Substitutions in a nanobody against a Mucorineae FYR N-terminal domain-containing protein

The site on this FYR N-terminal domain-containing protein from Mucorineae posed a problem of mixed chemistry. Its strands and loops placed aliphatic side chains beside several acids and an arginine, so a binder had to cover nonpolar surface while leaving the charges paired or solvated. The binder was a 122-residue nanobody (VHH). Nothing was measured at the bench: all structures and changes in binding were computed predictions.

Target sequence: MDRTVVYDRPAFHNQRYIYPVGYKVKKWYRSMVDPKSDTQYICEILDGGQEPIFRLEADDNPGDVYLGPTPTTVWTIAVRRAFAIRNMDYGHNPVGPDFFGLRKNTIAKMIQDLPNANKCKNYIWQTFKIGTTGKTARGKIFRSEDEKEMN

Starting nanobody: QVQLQESGGGSVQAGGSLKLSCAASGRTFRIVRMGWFRQAPGQDREFVATILIDGTTKYADSVKGRFTISRDNAKNTGYLQMNSLKPEDTAVYYCAAETLSSVVLGDDFKYWGQGTQVTVSS

Residues are numbered sequentially along each chain, not by an antibody scheme. In the starting model, the binder's CDR1 placed Arg30 at target Gly48 and Gly49, and Val32 on target Ile53 and Leu67. CDR2 combined nonpolar contacts with salt bridges to target Arg55 and Asp64, while CDR3 lay across the surface around target Tyr66 and Pro69. Both chains had an isoleucine at position 53. Each mutant was compared with the parent sequence, meaning the best design up to that point.

1. R33G with V104H was predicted to be harmful, and the parent sequence was kept. Binder Arg33 in CDR1 had made no consistent contact, and Val104 in CDR3 had only grazed target Val65, Tyr66 and Leu67. The mutant could not be placed reliably on the target, and such sparse original contacts did not explain why.

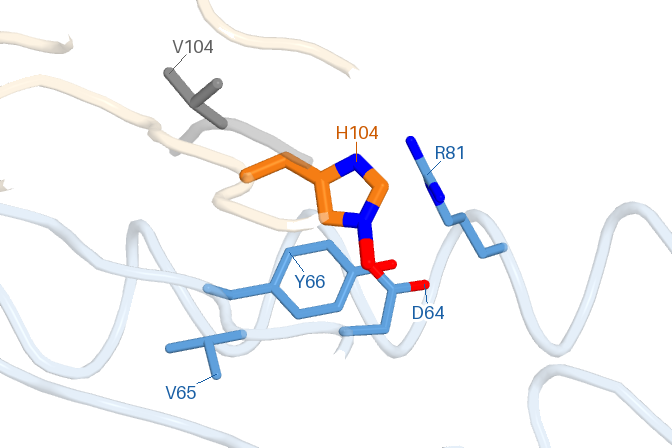
V104H is shown with the old side chain in gray, the new one in orange, and target Asp64, Val65, Tyr66 and Arg81 in blue. Each close-up shows one of several predicted models, with close polar atoms joined by dashes; a bond that most other predictions lack is treated as absent in the text.

2. I53S and K58T, both in CDR2, gave weaker predicted binding. Binder Ile53 had rested against target Ile53, and binder Lys58 had formed a salt bridge with target Asp64. The mutant's position was uncertain. Serine offers little nonpolar surface and threonine has no charge, so either loss could have been responsible.

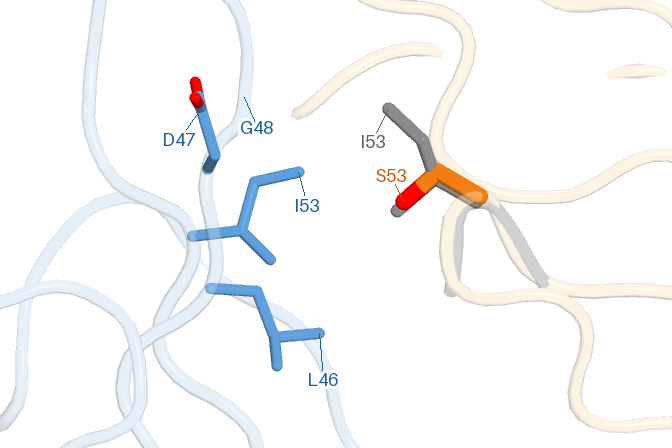
I53S is overlaid on the parent's pose, beside target Leu46, Asp47, Gly48 and Ile53.

3. Combining R33H with V103L weakened predicted binding. Binder Arg33 had lacked a steady partner, whereas Val103 in CDR3 had nestled against target Tyr66, Thr73, Val74 and Ile77. The longer leucine may have fitted poorly there, but no dependable complex emerged, and its effect could not be separated from that of the histidine.

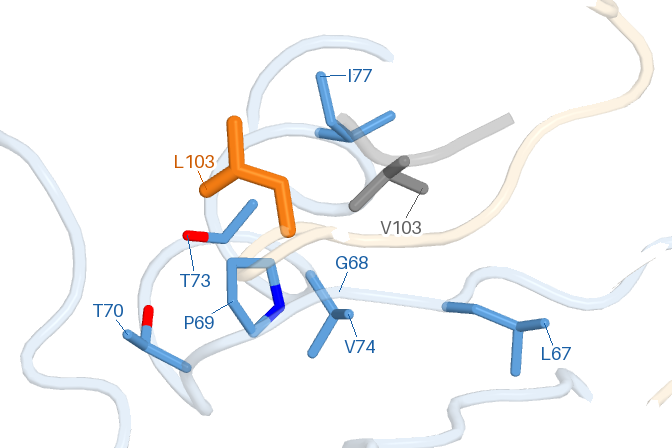
V103L is superimposed on the parent's pose, near target Pro69, Thr73, Val74 and Ile77.

4. The mutant carrying I53H and L105Y had weaker predicted binding. In the parent, binder Ile53 had met target Ile53, and Leu105 in CDR3 had lain against target Asp64 and Tyr66. Both became more polar rings, which perhaps matched these surfaces less well, although the new contacts could not be assigned.

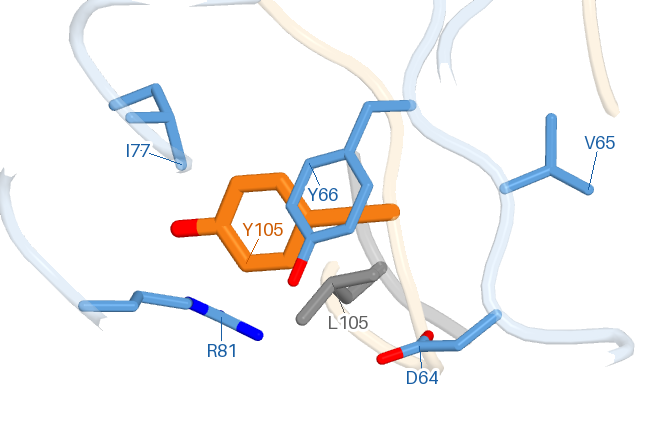
L105Y appears with target Asp64, Val65, Tyr66, Ile77 and Arg81.

5. K58E together with L100G was predicted to be harmful. The first substitution put an acid where binder Lys58 had paired with target Asp64. The second removed the CDR3 side chain that had covered target Glu51, Ile53, Gly68 and Pro69. No clear binding mode remained, plausibly because of charge repulsion, lost packing or both.

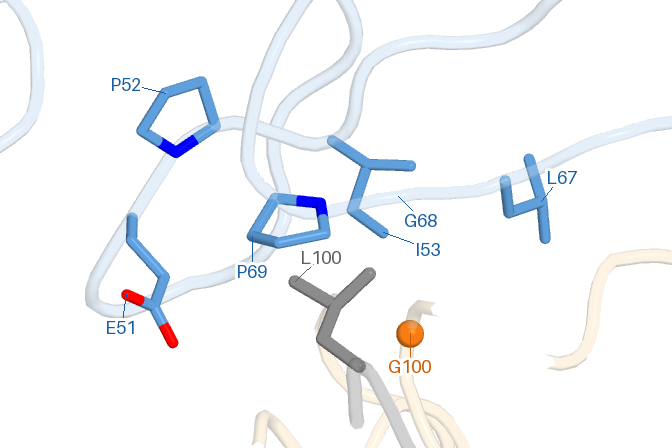
L100G is drawn with target Glu51, Ile53, Gly68 and Pro69.

6. With R30E and L100H, predicted binding was weaker. Binder Arg30 had hydrogen-bonded to the backbone of target Gly48 and touched Gly49, and a shorter, acidic glutamate probably could not do the same. Histidine also brought polarity to the spot where binder Leu100 had met target Ile53 and Pro69. The mutant's placement was too doubtful to confirm either explanation.

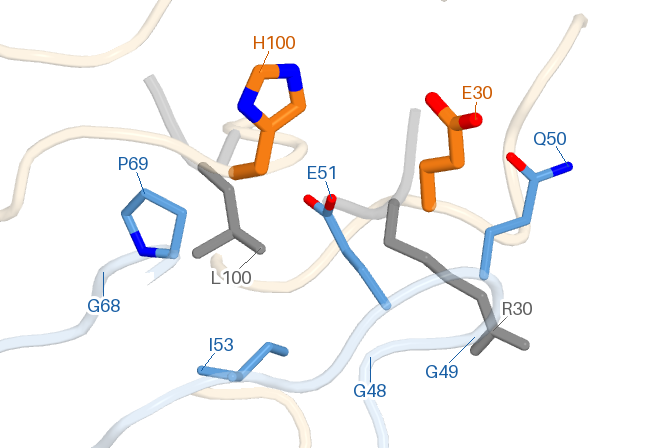
L100H and R30E are shown near target Gly48, Gly49, Glu51, Ile53 and Pro69.

7. The pair I53R and L105P was predicted to harm binding. Arginine introduced a charge at the binder's nonpolar contact with target Ile53. Proline replaced the leucine beside target Asp64 and Tyr66, and may have restricted the CDR3 backbone. The resulting complex was poorly defined.

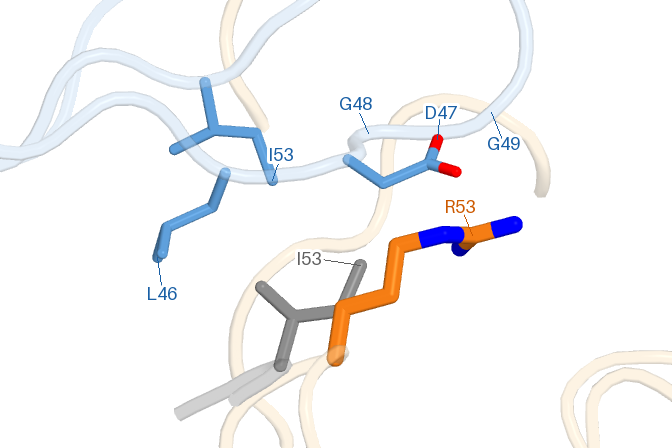
I53R is seen alongside target Leu46, Asp47, Gly48, Gly49 and Ile53.

8. D54F plus L105E led to weaker predicted binding, so the starting design remained the parent sequence. Binder Asp54 in CDR2 had touched target Leu46 and formed a salt bridge with Arg55, which phenylalanine cannot make. Glutamate at binder position 105 may also have been repelled by target Asp64. Neither new side chain could be located with confidence.

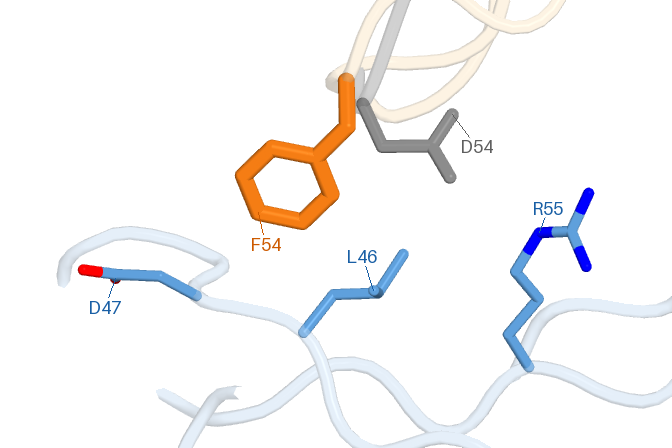
D54F is laid onto the parent's pose, with target Leu46, Asp47 and Arg55.

9. L52I with G106H made predicted binding much stronger, and this mutant became the parent sequence. In CDR2, Leu52 had contacted target Val65, whereas Ile52 reached both Val65 and Leu67. In CDR3, Gly106 had had no regular partner, whereas His106 hydrogen-bonded to target Asp64. Branching close to the backbone may have suited the nonpolar patch, while histidine supplied a donor for the neighbouring acid, but neither substitution was tested alone. Elsewhere in the new model, binder Arg33 hydrogen-bonded to the backbone of target Val65, and binder Leu105 no longer made steady contact.

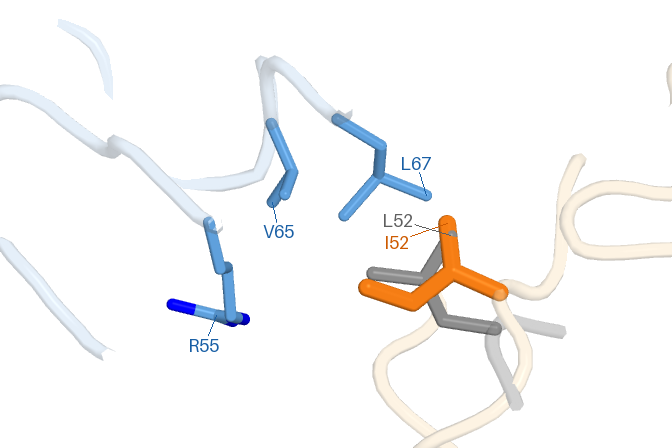
L52I is shown with target Arg55, Val65 and Leu67.

10. L100Y and S102V were together predicted to be very harmful. Binder Leu100 had fitted against target Glu51, Ile53, Gly68 and Pro69, while Ser102, also in CDR3, had just brushed Pro69. The mutant had no trustworthy position on the target. Tyrosine may have been too large, or valine may have altered the loop's shape.

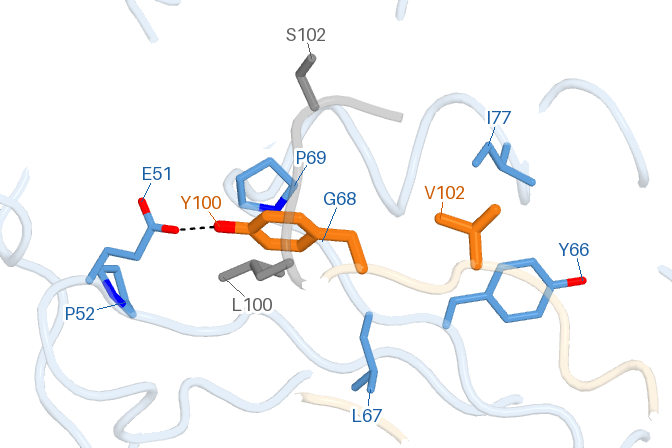
L100Y and S102V appear with target Glu51, Tyr66, Gly68 and Pro69.

11. Introducing L100I and L105I weakened predicted binding. Binder Ile100 kept the leucine's contacts with target Ile53, Gly68 and Pro69, but exchanged Glu51 for Leu67. Binder Ile105 skimmed target Asp64 and Val65, where the leucine had made no lasting contact. A hydrogen bond from binder Thr56 to target Arg55 also disappeared, suggesting that a change of shape in CDR3 could be felt in CDR2.

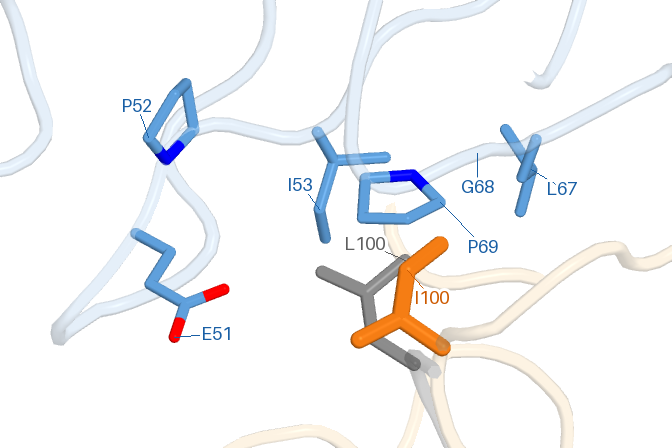
L100I is drawn beside target Glu51, Ile53, Leu67, Gly68 and Pro69.

12. For S102V with H106G, predicted binding was far weaker. Returning binder position 106 to glycine removed the side chain that had hydrogen-bonded to target Asp64, and the complex became uncertain. That loss was a plausible cause, since binder Ser102 had scarcely reached target Pro69. However, S102V was also present in mutant 10 and could have carried a cost of its own.

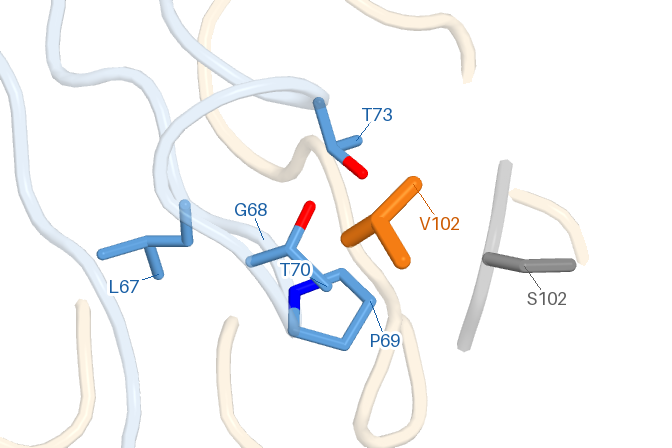
S102V is overlaid on the parent's pose, near target Leu67, Gly68, Pro69, Thr70 and Thr73.

13. R33L combined with H106E was predicted to be highly harmful. Binder Arg33 and His106 had hydrogen-bonded to the target's Val65 backbone and Asp64, respectively. Neither replacement side chain normally donates a hydrogen bond, and glutamate would have brought a negative charge toward Asp64. These remained inferences, because no reliable arrangement of the two proteins was found.

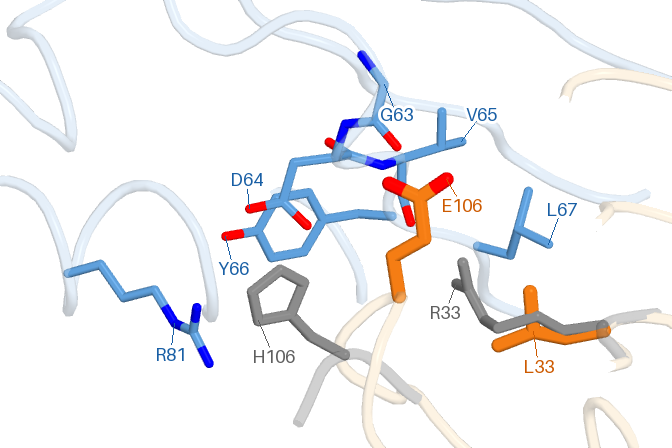
H106E and R33L are superimposed on the parent's pose, with target Gly63, Asp64, Val65 and Tyr66.

14. L100S and V104I left predicted binding much weaker. Binder Val104 had had no persistent contact in this parent, whereas Leu100 had bridged target Glu51 and Ile53 to Gly68 and Pro69. A small, polar serine probably left that surface uncovered, although the mutant's contacts were unresolved and an effect of V104I could not be excluded.

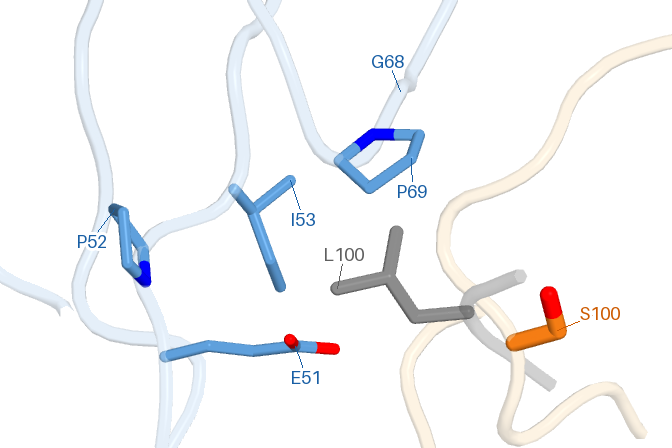
L100S is seen with target Glu51, Pro52, Ile53, Gly68 and Pro69.

15. The substitutions I52L and S102P were jointly predicted to be very harmful. Binder Ile52, which had contacted target Val65 and Leu67, reverted to the leucine that had reached only Val65 in the starting design. Proline may also have distorted CDR3 near target Pro69. The binder still carried His106, but that was not enough to preserve a well-defined complex.

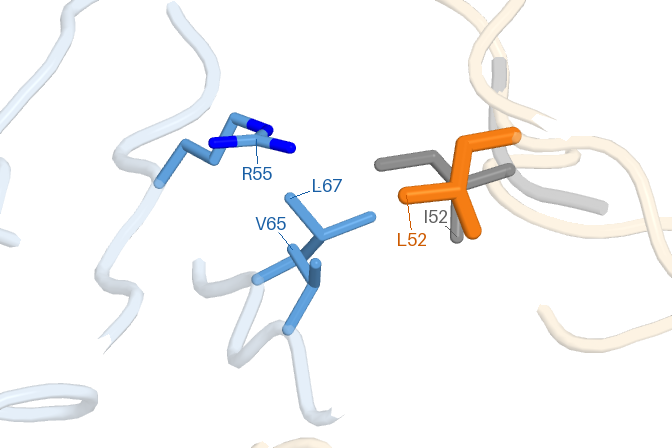
I52L appears next to target Arg55, Val65 and Leu67.

16. I52V with E98Q was predicted to be helpful, and both were carried into the parent sequence. Binder Val52 retained the isoleucine's contacts with target Val65 and Leu67. Nearby, binder Asp54 gained packing against target Arg55, and binder Thr56 against target Val65, so the smaller valine may have let CDR2 settle closer. Neither Glu98 nor Gln98 in CDR3 made steady contact, but removing a negative charge could have helped against this acidic site. The two effects were not separated.

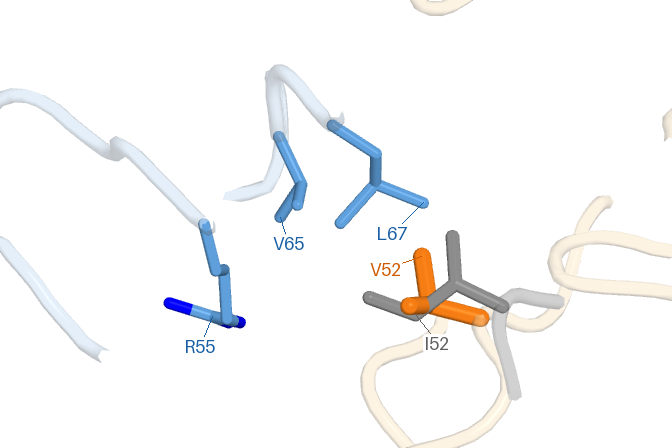
I52V is drawn with target Arg55, Val65 and Leu67.

17. Q98S and H106I produced far weaker predicted binding and were not kept. Binder His106 had rested against target Asp64 in this parent, whereas Ile106 found no stable partner. Binder position 98 had none before or after. The hydrogen bond from binder Arg30 to the backbone of target Gly48 was also lost. Isoleucine was probably a poor neighbour for the acid, though Q98S may have affected the loop indirectly.

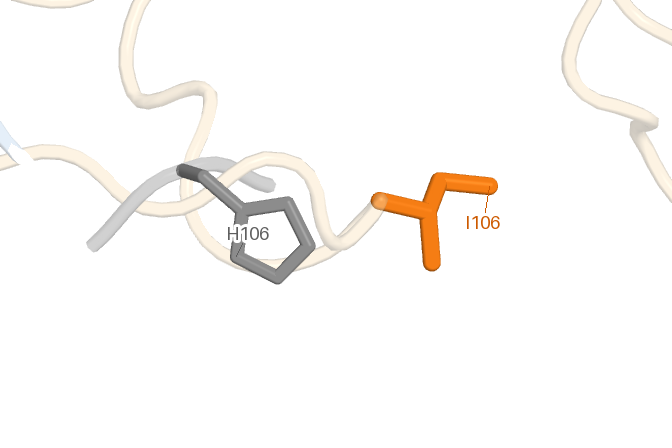
H106I is shown with the parent binder laid onto the mutant's pose, and no target residue close enough to be drawn.

The best design overall was mutant 16, which differed from the start by L52V, E98Q and G106H. Its predicted binding was much stronger than that of the starting nanobody, although confidence in the modelled interface was only moderate.

Final nanobody: QVQLQESGGGSVQAGGSLKLSCAASGRTFRIVRMGWFRQAPGQDREFVATIVIDGTTKYADSVKGRFTISRDNAKNTGYLQMNSLKPEDTAVYYCAAQTLSSVVLHDDFKYWGQGTQVTVSS

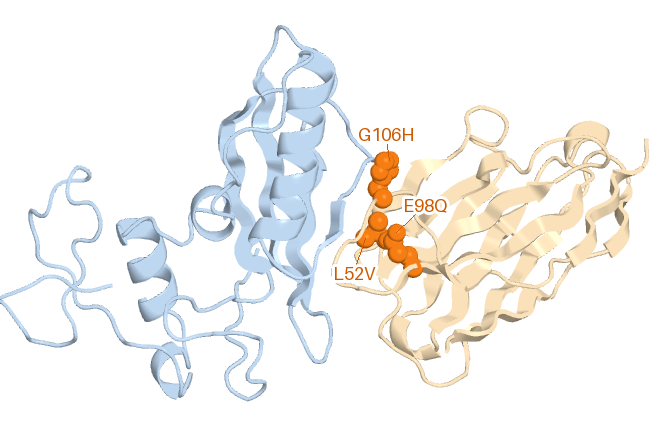
The whole final complex is shown with the target in pale blue, the binder in pale orange, and the side chains changed by L52V, E98Q and G106H as orange spheres.

The predictions favored a binder with an aliphatic centre. Binder Val32, Val52 and Ile53 covered the patch formed by target Ile53, Val65 and Leu67, and binder Leu100 extended that cover to target Gly68 and Pro69. The better designs had a β-branched residue at position 52, with valine in the best. Position 100 appeared to prefer leucine, since every mutant that replaced it, even with isoleucine, had weaker predicted binding.

Around this centre, the predictions favored complementary polar groups: binder Lys58 and His106 at target Asp64, binder Asp54 and Thr56 at target Arg55, and binder Arg30 and Arg33 at the backbone of target Gly48 and Val65, respectively. Binder Asp54 also lay near target Glu44, a possible source of repulsion. Neutral glutamine at binder position 98 accompanied the best result without a direct contact.

The predictions disfavored acids at binder positions 30, 58 and 106, polar or charged replacements for binder Ile53, and loss of binder Arg33, Asp54 or His106. Mutants that put proline into CDR3 or valine at position 102 also fared poorly. Because every mutant carried two substitutions, each preference for a single position remained an inference.